Q: The target is a peptidase C2 calpain domain-containing protein from Tylenchomorpha, possibly just one domain of it.

Target: MWNIKVPYKKSQKEAGEWRGPTAAGCGNDAAKGGREAYFKNPVYHIALEDGSDDNCLLVDLRGPKEYSVGFDLVQVSSFRNRPFERKDSGAFRPGFTFLQLDQVPGGVYALRPMTFVSGQEGPFIIRVQCSCNFSIKKIQ

Starting minibinder: QSGLSEEEEERSFQEMADLHIELRRLRKRGASDEEFDRVFKRYMRKAPLFYPIDEEEERRRYRRLRSQ

This is the structural model for those sequences.
């Protein structure tokens, strides 16, 4: 369980959906577009404020219980060019998954919510909690 | 923000998700307008808790899918 002593300063929810072309799945199905499908999923940018490069970040994703859901996080930019390797939520899980990170540089991150199975349409909720101020917005 | 407890929010989200999926299944099988509207009313009680929704636009989305 994530430690309740973590000093998160902001928590924000962002609702979205997988629909039509954006219900593309994670790219593991060659008959459904393979890797190209991965790029069609919704994408959100999380912009962390400038200040610390040692931020604590928690991202979770809720979707329909019958869908196995997952996401990844890719750095778009950082204020001091600190490296950040792609992270993901691990194995796709029914209805809920999360990623908890420390030492996250200030900057902008792309968050891509996905289902394991291509074609699964439905709503999702992203929650972002961070030790610094941030904004989140849908890019695609 | 919904203003709901976490437990209430989870129940409402899953009910909304079930209704969302049911509406798409109704569209695929060409269900009657009456059956569709019954489910759609239940969906519209839940969906605005989670996103800003224009009811007319949302109804048009499902109507377009139903008509093929």
């Amino acid at each position: 369980m994530w430690n309740i002593k973590v000093p998160y300063k902001k928590s924000q929810k962002e609702a979205g959906e997988w629909r039509g072309p954006t219900a593309a799945g994670c790219g593991n199905d060659a008959a459904k577009g393979g890797r190209e499908a991965y790029f069609k999923n919704p994408v959100y940018h999380i912009a962390l404020e400038d200040g610390s490069d040692d931020n604590c970040l928690l991202v979770d994703l809720r979707g329909p219980k019958e869908y196995s859901v997952g996401f990844d996080l890719v750095q778009v930019s950082s204020f001091r060019n600190r490296p950040f390797e792609r992270k993901d939520s691990g194995a796709f899980r029914p209805g809920f998954t999360f990623l908890q990170l420390d030492q996250v540089p200030g900057g902008v991150y792309a968050l891509r919510p996905m289902t394991f199975v291509s074609g699964q349409e439905g709503p999702f909720i992203i929650r972002v909690q961070c030790s610094c101020n941030f904004s989140i917005k849908k890019i695609q | 923000q919904s203003g709901l407890s976490e437990e209430e929010e989870e129940r409402s989200f899953q009910e909304m998700a079930d209704l969302h999926i049911e509406l798409r299944r109704l569209r695929k099988r060409g269900a009657s307008d009456e059956e569709f509207d019954r489910v759609f009313k239940r969906y519209m009680r839940k969906a605005p808790l989670f996103y800003p929704i224009d009811e007319e636009e949302e109804r048009r989305r499902y109507r377009r899918l139903r008509s093929q």

A: All structures and effects on binding here are computed predictions, not measurements.

Q: Say whether M to E at position 16, in the binder's first helix, raises predicted binding.

A: The starting binder has no reliable placement, so M16's contacts are unknown. The edit lowers predicted binding and leaves the placement uncertain. A charge may suit this spot less than a greasy side chain.

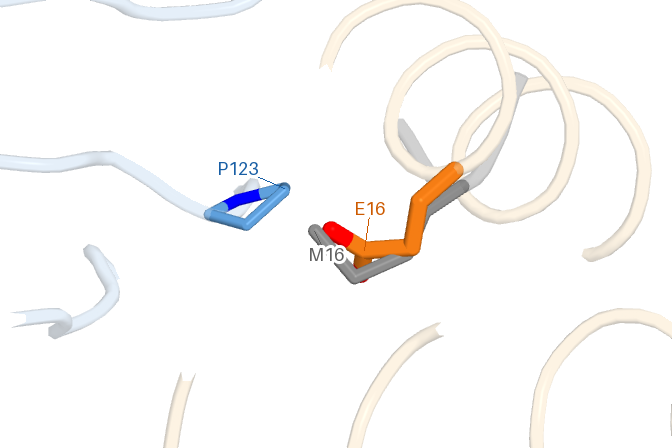
M to E at position 16 beside target P123, with the old side chain gray, the new one orange and the target blue. Only one of the repeated predictions is pictured each time, with dashes for its possible hydrogen bonds; the text follows the consensus of the predictions, so the two can differ.

Q: If we introduce F to Y at position 13, in the same helix, should we expect improvement?

A: No, expect a decline. Neither version docks convincingly, though the position may be particular about phenylalanine's shape.

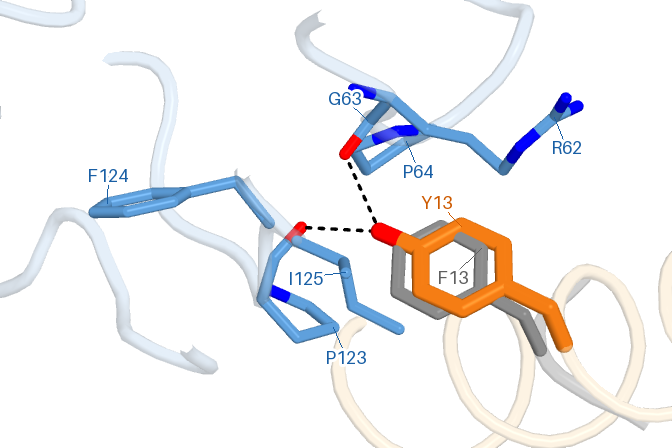
F to Y at position 13, with target R62, P123, F124 and I125.

Q: Is R to N at position 61, in the third helix, an upgrade?

A: No, it's a predicted sideways move. Removing this charge leaves the docking unresolved.

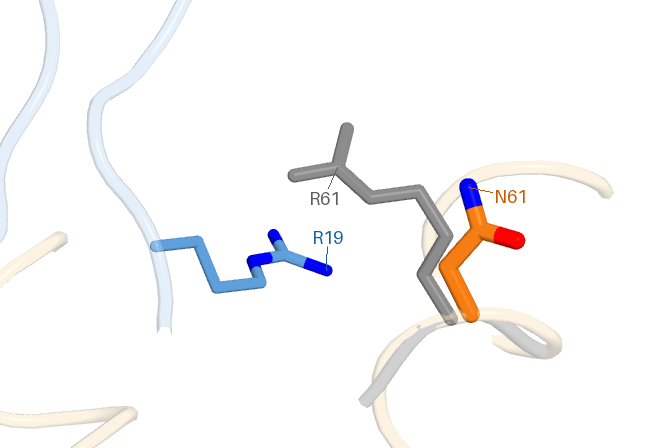
R to N at position 61, with target R19.

Q: Say whether Q to S at position 14, in the first helix, raises binding.

A: It doesn't; predicted binding is flat. The shorter polar side chain brings no dependable placement either.

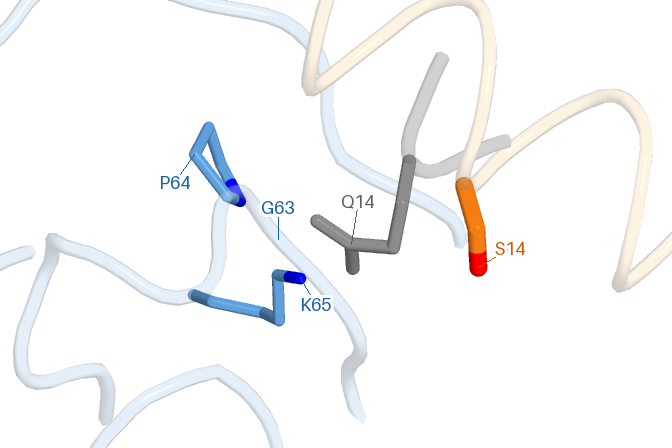
Q to S at position 14, with target G63, P64 and K65.

Q: Should we expect improvement from A to P at position 17, midway along that helix?

A: No, expect a decline, still without a trustworthy pose. Proline is bulkier than alanine and disrupts helices, and either could matter.

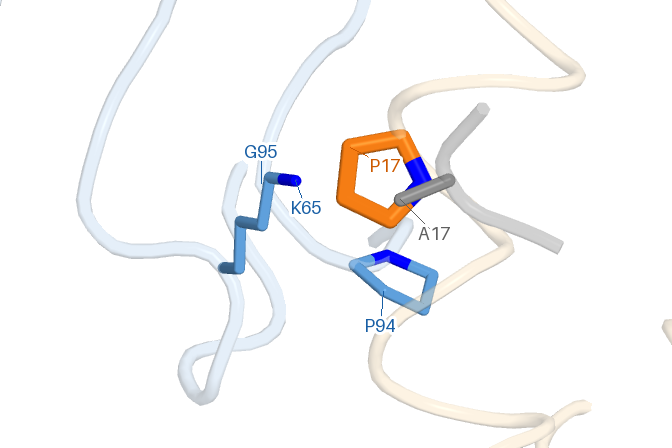
A to P at position 17, with target K65, P94 and G95.

Q: Is F to W at position 13 an upgrade?

A: No, it's a predicted downgrade, with the docking unsettled. Like tyrosine, tryptophan may fit less well than phenylalanine.

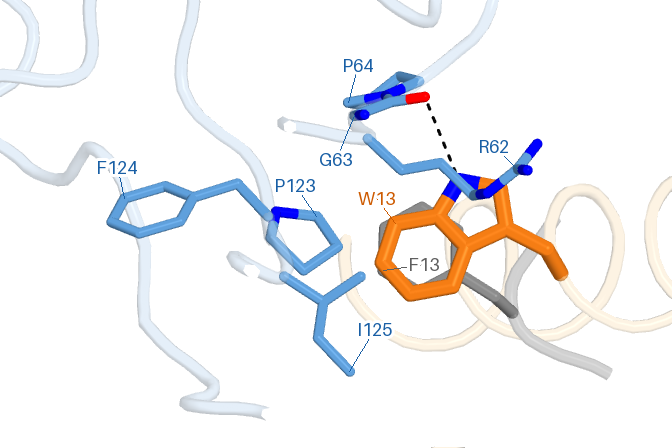
F to W at position 13, with target R62, P123, F124 and I125.

Q: Say whether A to F at position 17 raises binding.

A: It doesn't; it lowers predicted binding. No clear pose shows why, but there may be little room here.

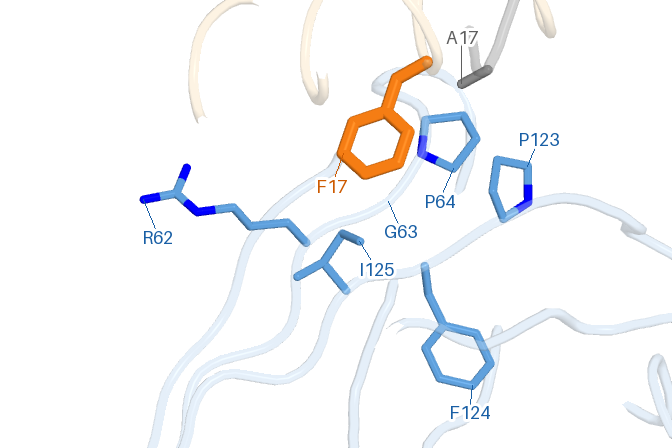
A to F at position 17, with target G63, P64 and P123.

Q: If we introduce E to I at position 9, early in the first helix, should the binder improve?

A: No, expect a decline. The placement stays uncertain, so it is only a guess that the lost negative charge matters.

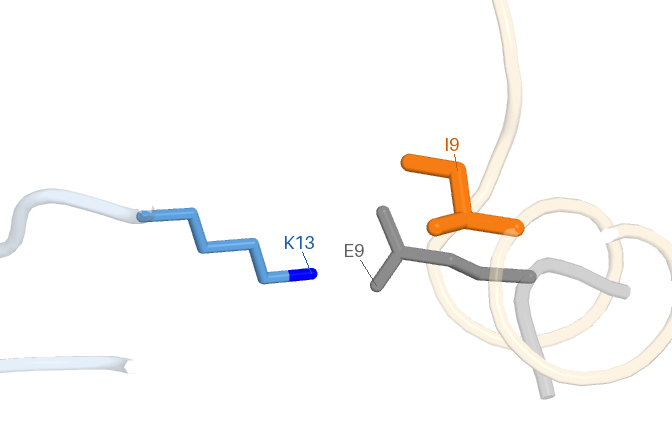
E to I at position 9, with target K13.

Q: The parent sequence is still the starting one, with no established contacts. Is H to W at position 20, in the first helix, an upgrade?

A: Yes, it's a large predicted upgrade, and the binder now docks confidently. W20 hydrogen-bonds to target E17 and rests against E17, E121, G122 and P123. Glycine and proline probably offer a surface that the broad indole ring can cover, anchoring the helix. This variant becomes the parent sequence.

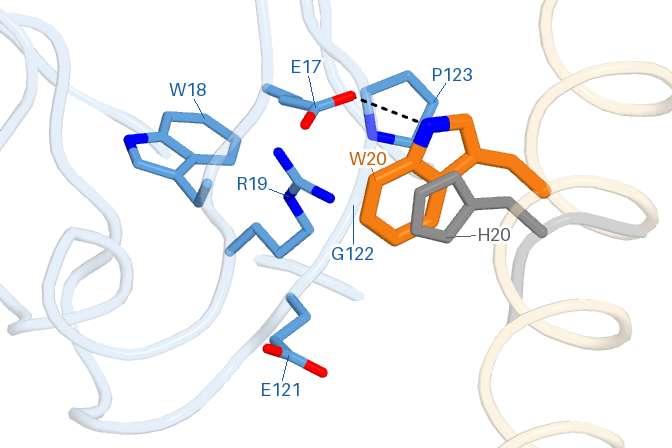
H to W at position 20, with target E17, E121, G122 and P123.

Q: Binder I21, next door, rests on target P64. Say whether I to L at position 21 raises binding.

A: It doesn't; it lowers predicted binding. Leucine leaves P64 and only grazes target Y67 and E121. Binder K28 also loses its salt bridge to E121, and binder R27 approaches the similarly charged target R19. Isoleucine's branching close to the backbone seems to fit this loop better.

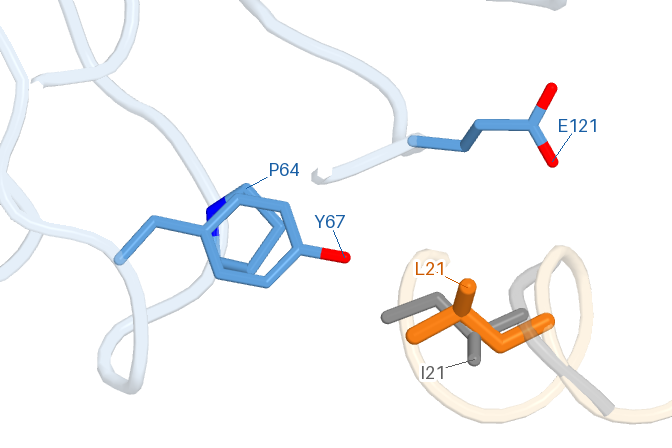
I to L at position 21, with target P64, Y67 and E121.

Q: Binder E10, in the first helix, forms a salt bridge with target R62. If we introduce E to L at position 10, should we expect improvement?

A: Yes, improvement is expected, and the edit is kept. The pose shifts, and leucine nestles against target K13, R62, I125 and R127. Binder E6 gains a hydrogen bond to target S11, a salt bridge to K13 and contact with R127. Meanwhile, binder F13 loses contact with target R62 and G63, and binder Q14 with P64. Lysine and arginine have greasy stems, so packing against them, together with E6's new bonds, may outweigh the losses.

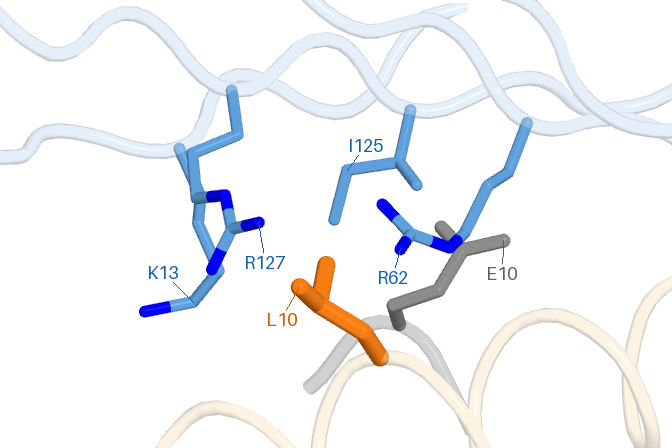
E to L at position 10, with target K13, R62, I125 and R127.

Q: Binder F50, in the second helix, sits against target I125. Is F to Y at position 50 an upgrade?

A: No, it's a predicted downgrade. Tyrosine only brushes target A15 and I125. Its hydroxyl is probably unwelcome on this nonpolar patch.

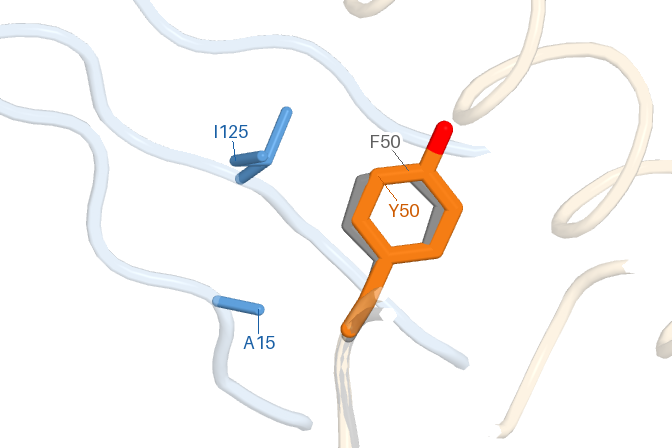
F to Y at position 50, with target A15 and I125.

Q: Binder R64, in the third helix, has no consistent contact with the target. Say whether R to D at position 64 raises binding.

A: It doesn't; predicted binding is flat. Aspartate finds no lasting partner either, which may be why reversing the charge matters so little. Arginine stays.

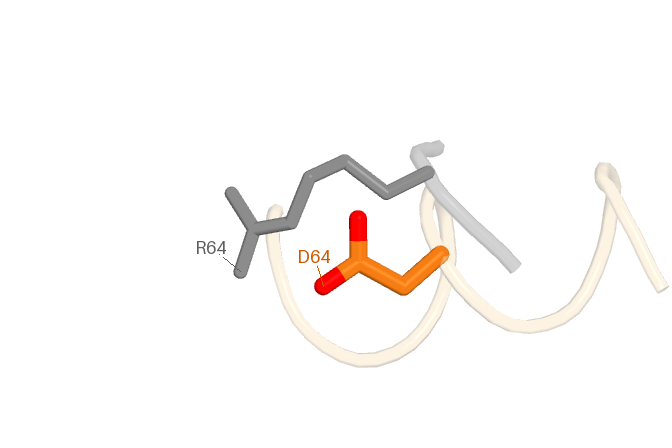
R to D at position 64, with no target residue near enough to draw.

Q: Binder Y62, in that helix, also lacks a steady contact. If we introduce Y to R at position 62, should the binder improve?

A: Yes, improvement is expected, and the parent sequence takes this edit. The new arginine makes no regular contact itself, but binder R64 now leans on target R19. Binder E7's salt bridge and L10's packing with target R127 disappear, as does binder Q14's hydrogen bond to the target's G63 backbone. These contacts don't explain the gain, which may be indirect.

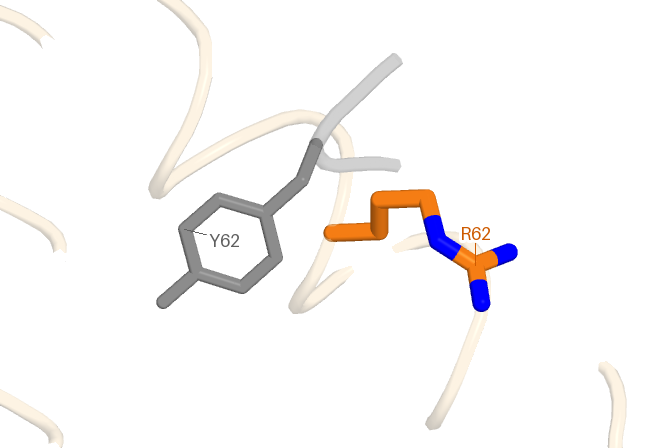
Y to R at position 62, with no target residue near enough to draw.

Q: Binder A17 lightly touches target P64 and P123. Is A to I at position 17 an upgrade?

A: No, it's a large predicted downgrade. Isoleucine presses on target G63 and P64, the pose shifts, and binder I21 loses target Y67. Proline and phenylalanine also fared worse here, suggesting that the helix needs a small residue to sit close.

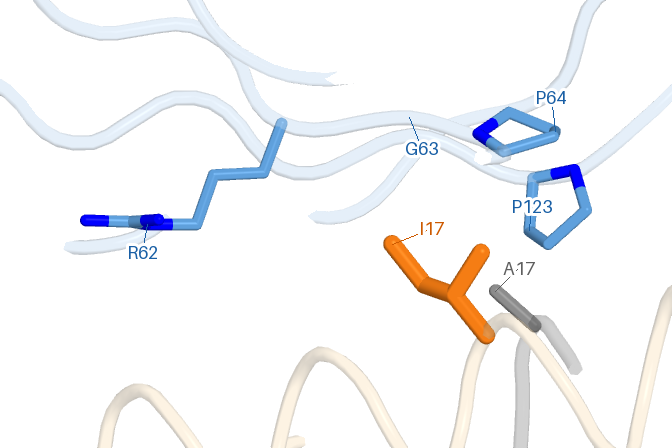
A to I at position 17, with target R62, G63, P64 and P123.

Q: Binder F13 now lies against target R62, P123, F124 and I125. Say whether F to L at position 13 raises binding.

A: It doesn't; it sharply lowers predicted binding, and the binder no longer docks reliably. With tyrosine and tryptophan also worse, the site seems to need a flat, nonpolar ring of just this size.

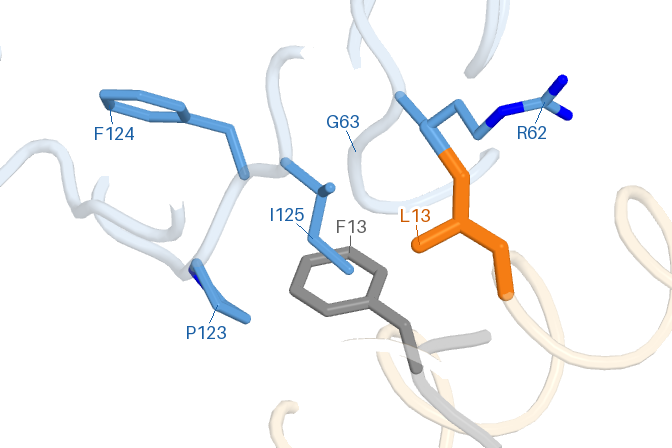
F to L at position 13, with target R62, P123, F124 and I125.

Q: Binder Y51, in a loop, covers target A15 and G16 and hydrogen-bonds to G16's backbone. If we introduce Y to R at position 51, should we expect improvement?

A: No, expect a steep decline, with no dependable pose left. Flexible, charged arginine probably cannot replace a ring that both covers these small residues and presents a hydroxyl.

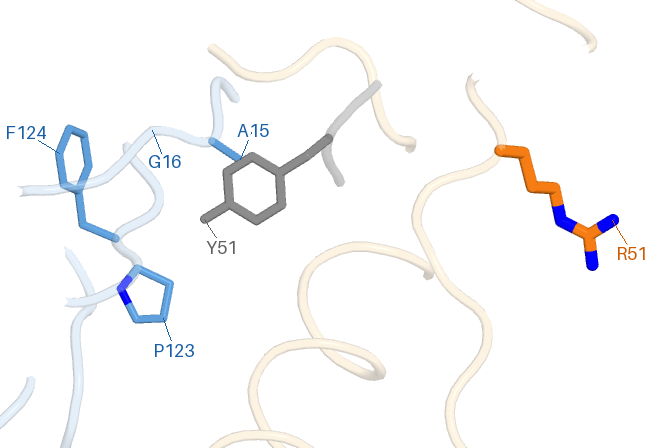
Y to R at position 51, with target A15, G16, P123 and F124.

Q: Which design is best overall?

A: The one carrying H to W at position 20, E to L at position 10 and Y to R at position 62. Its predicted binding is far better than the start's, with a confident interface.

Final sequence: QSGLSEEEELRSFQEMADLWIELRRLRKRGASDEEFDRVFKRYMRKAPLFYPIDEEEERRRRRRLRSQ

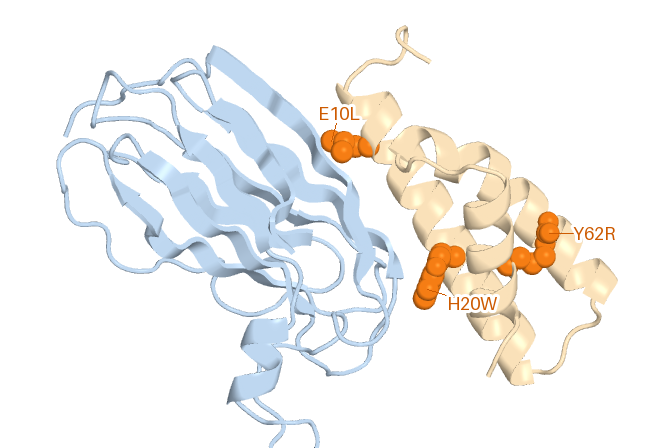
The final complex, with the target pale blue, the binder pale orange and the changed side chains as orange spheres.

Q: What does this target want from a binder?

A: The predictions favor a helix laying nonpolar side chains across the target's strands. Binder W20 covers target E121 to P123, F13 meets R62 and P123 to I125, M16 touches P123, and L10 leans on R62. Small A17 appears to let the helix sit close, while I21 fits the loop at target P64, E66 and Y67. Beyond that helix, the predictions favor phenylalanine at 50 against target I125 and tyrosine at 51 over A15 and G16.

Modelled salt bridges surround this core: binder E6 with target K13 and R127, E9 with K13, R24 with E121, R25 with E66, and R64 with E17. Of these positions, only 9 and 64 were varied, both before those bridges appeared. Arginine is also favored at binder position 62, for unclear reasons.

The predictions argue against bulk or proline at binder position 17, replacing F13 or Y51, leucine at 21 and a hydroxyl at 50. More tentatively, they disfavor a negative charge at 16 and losing the one at 9.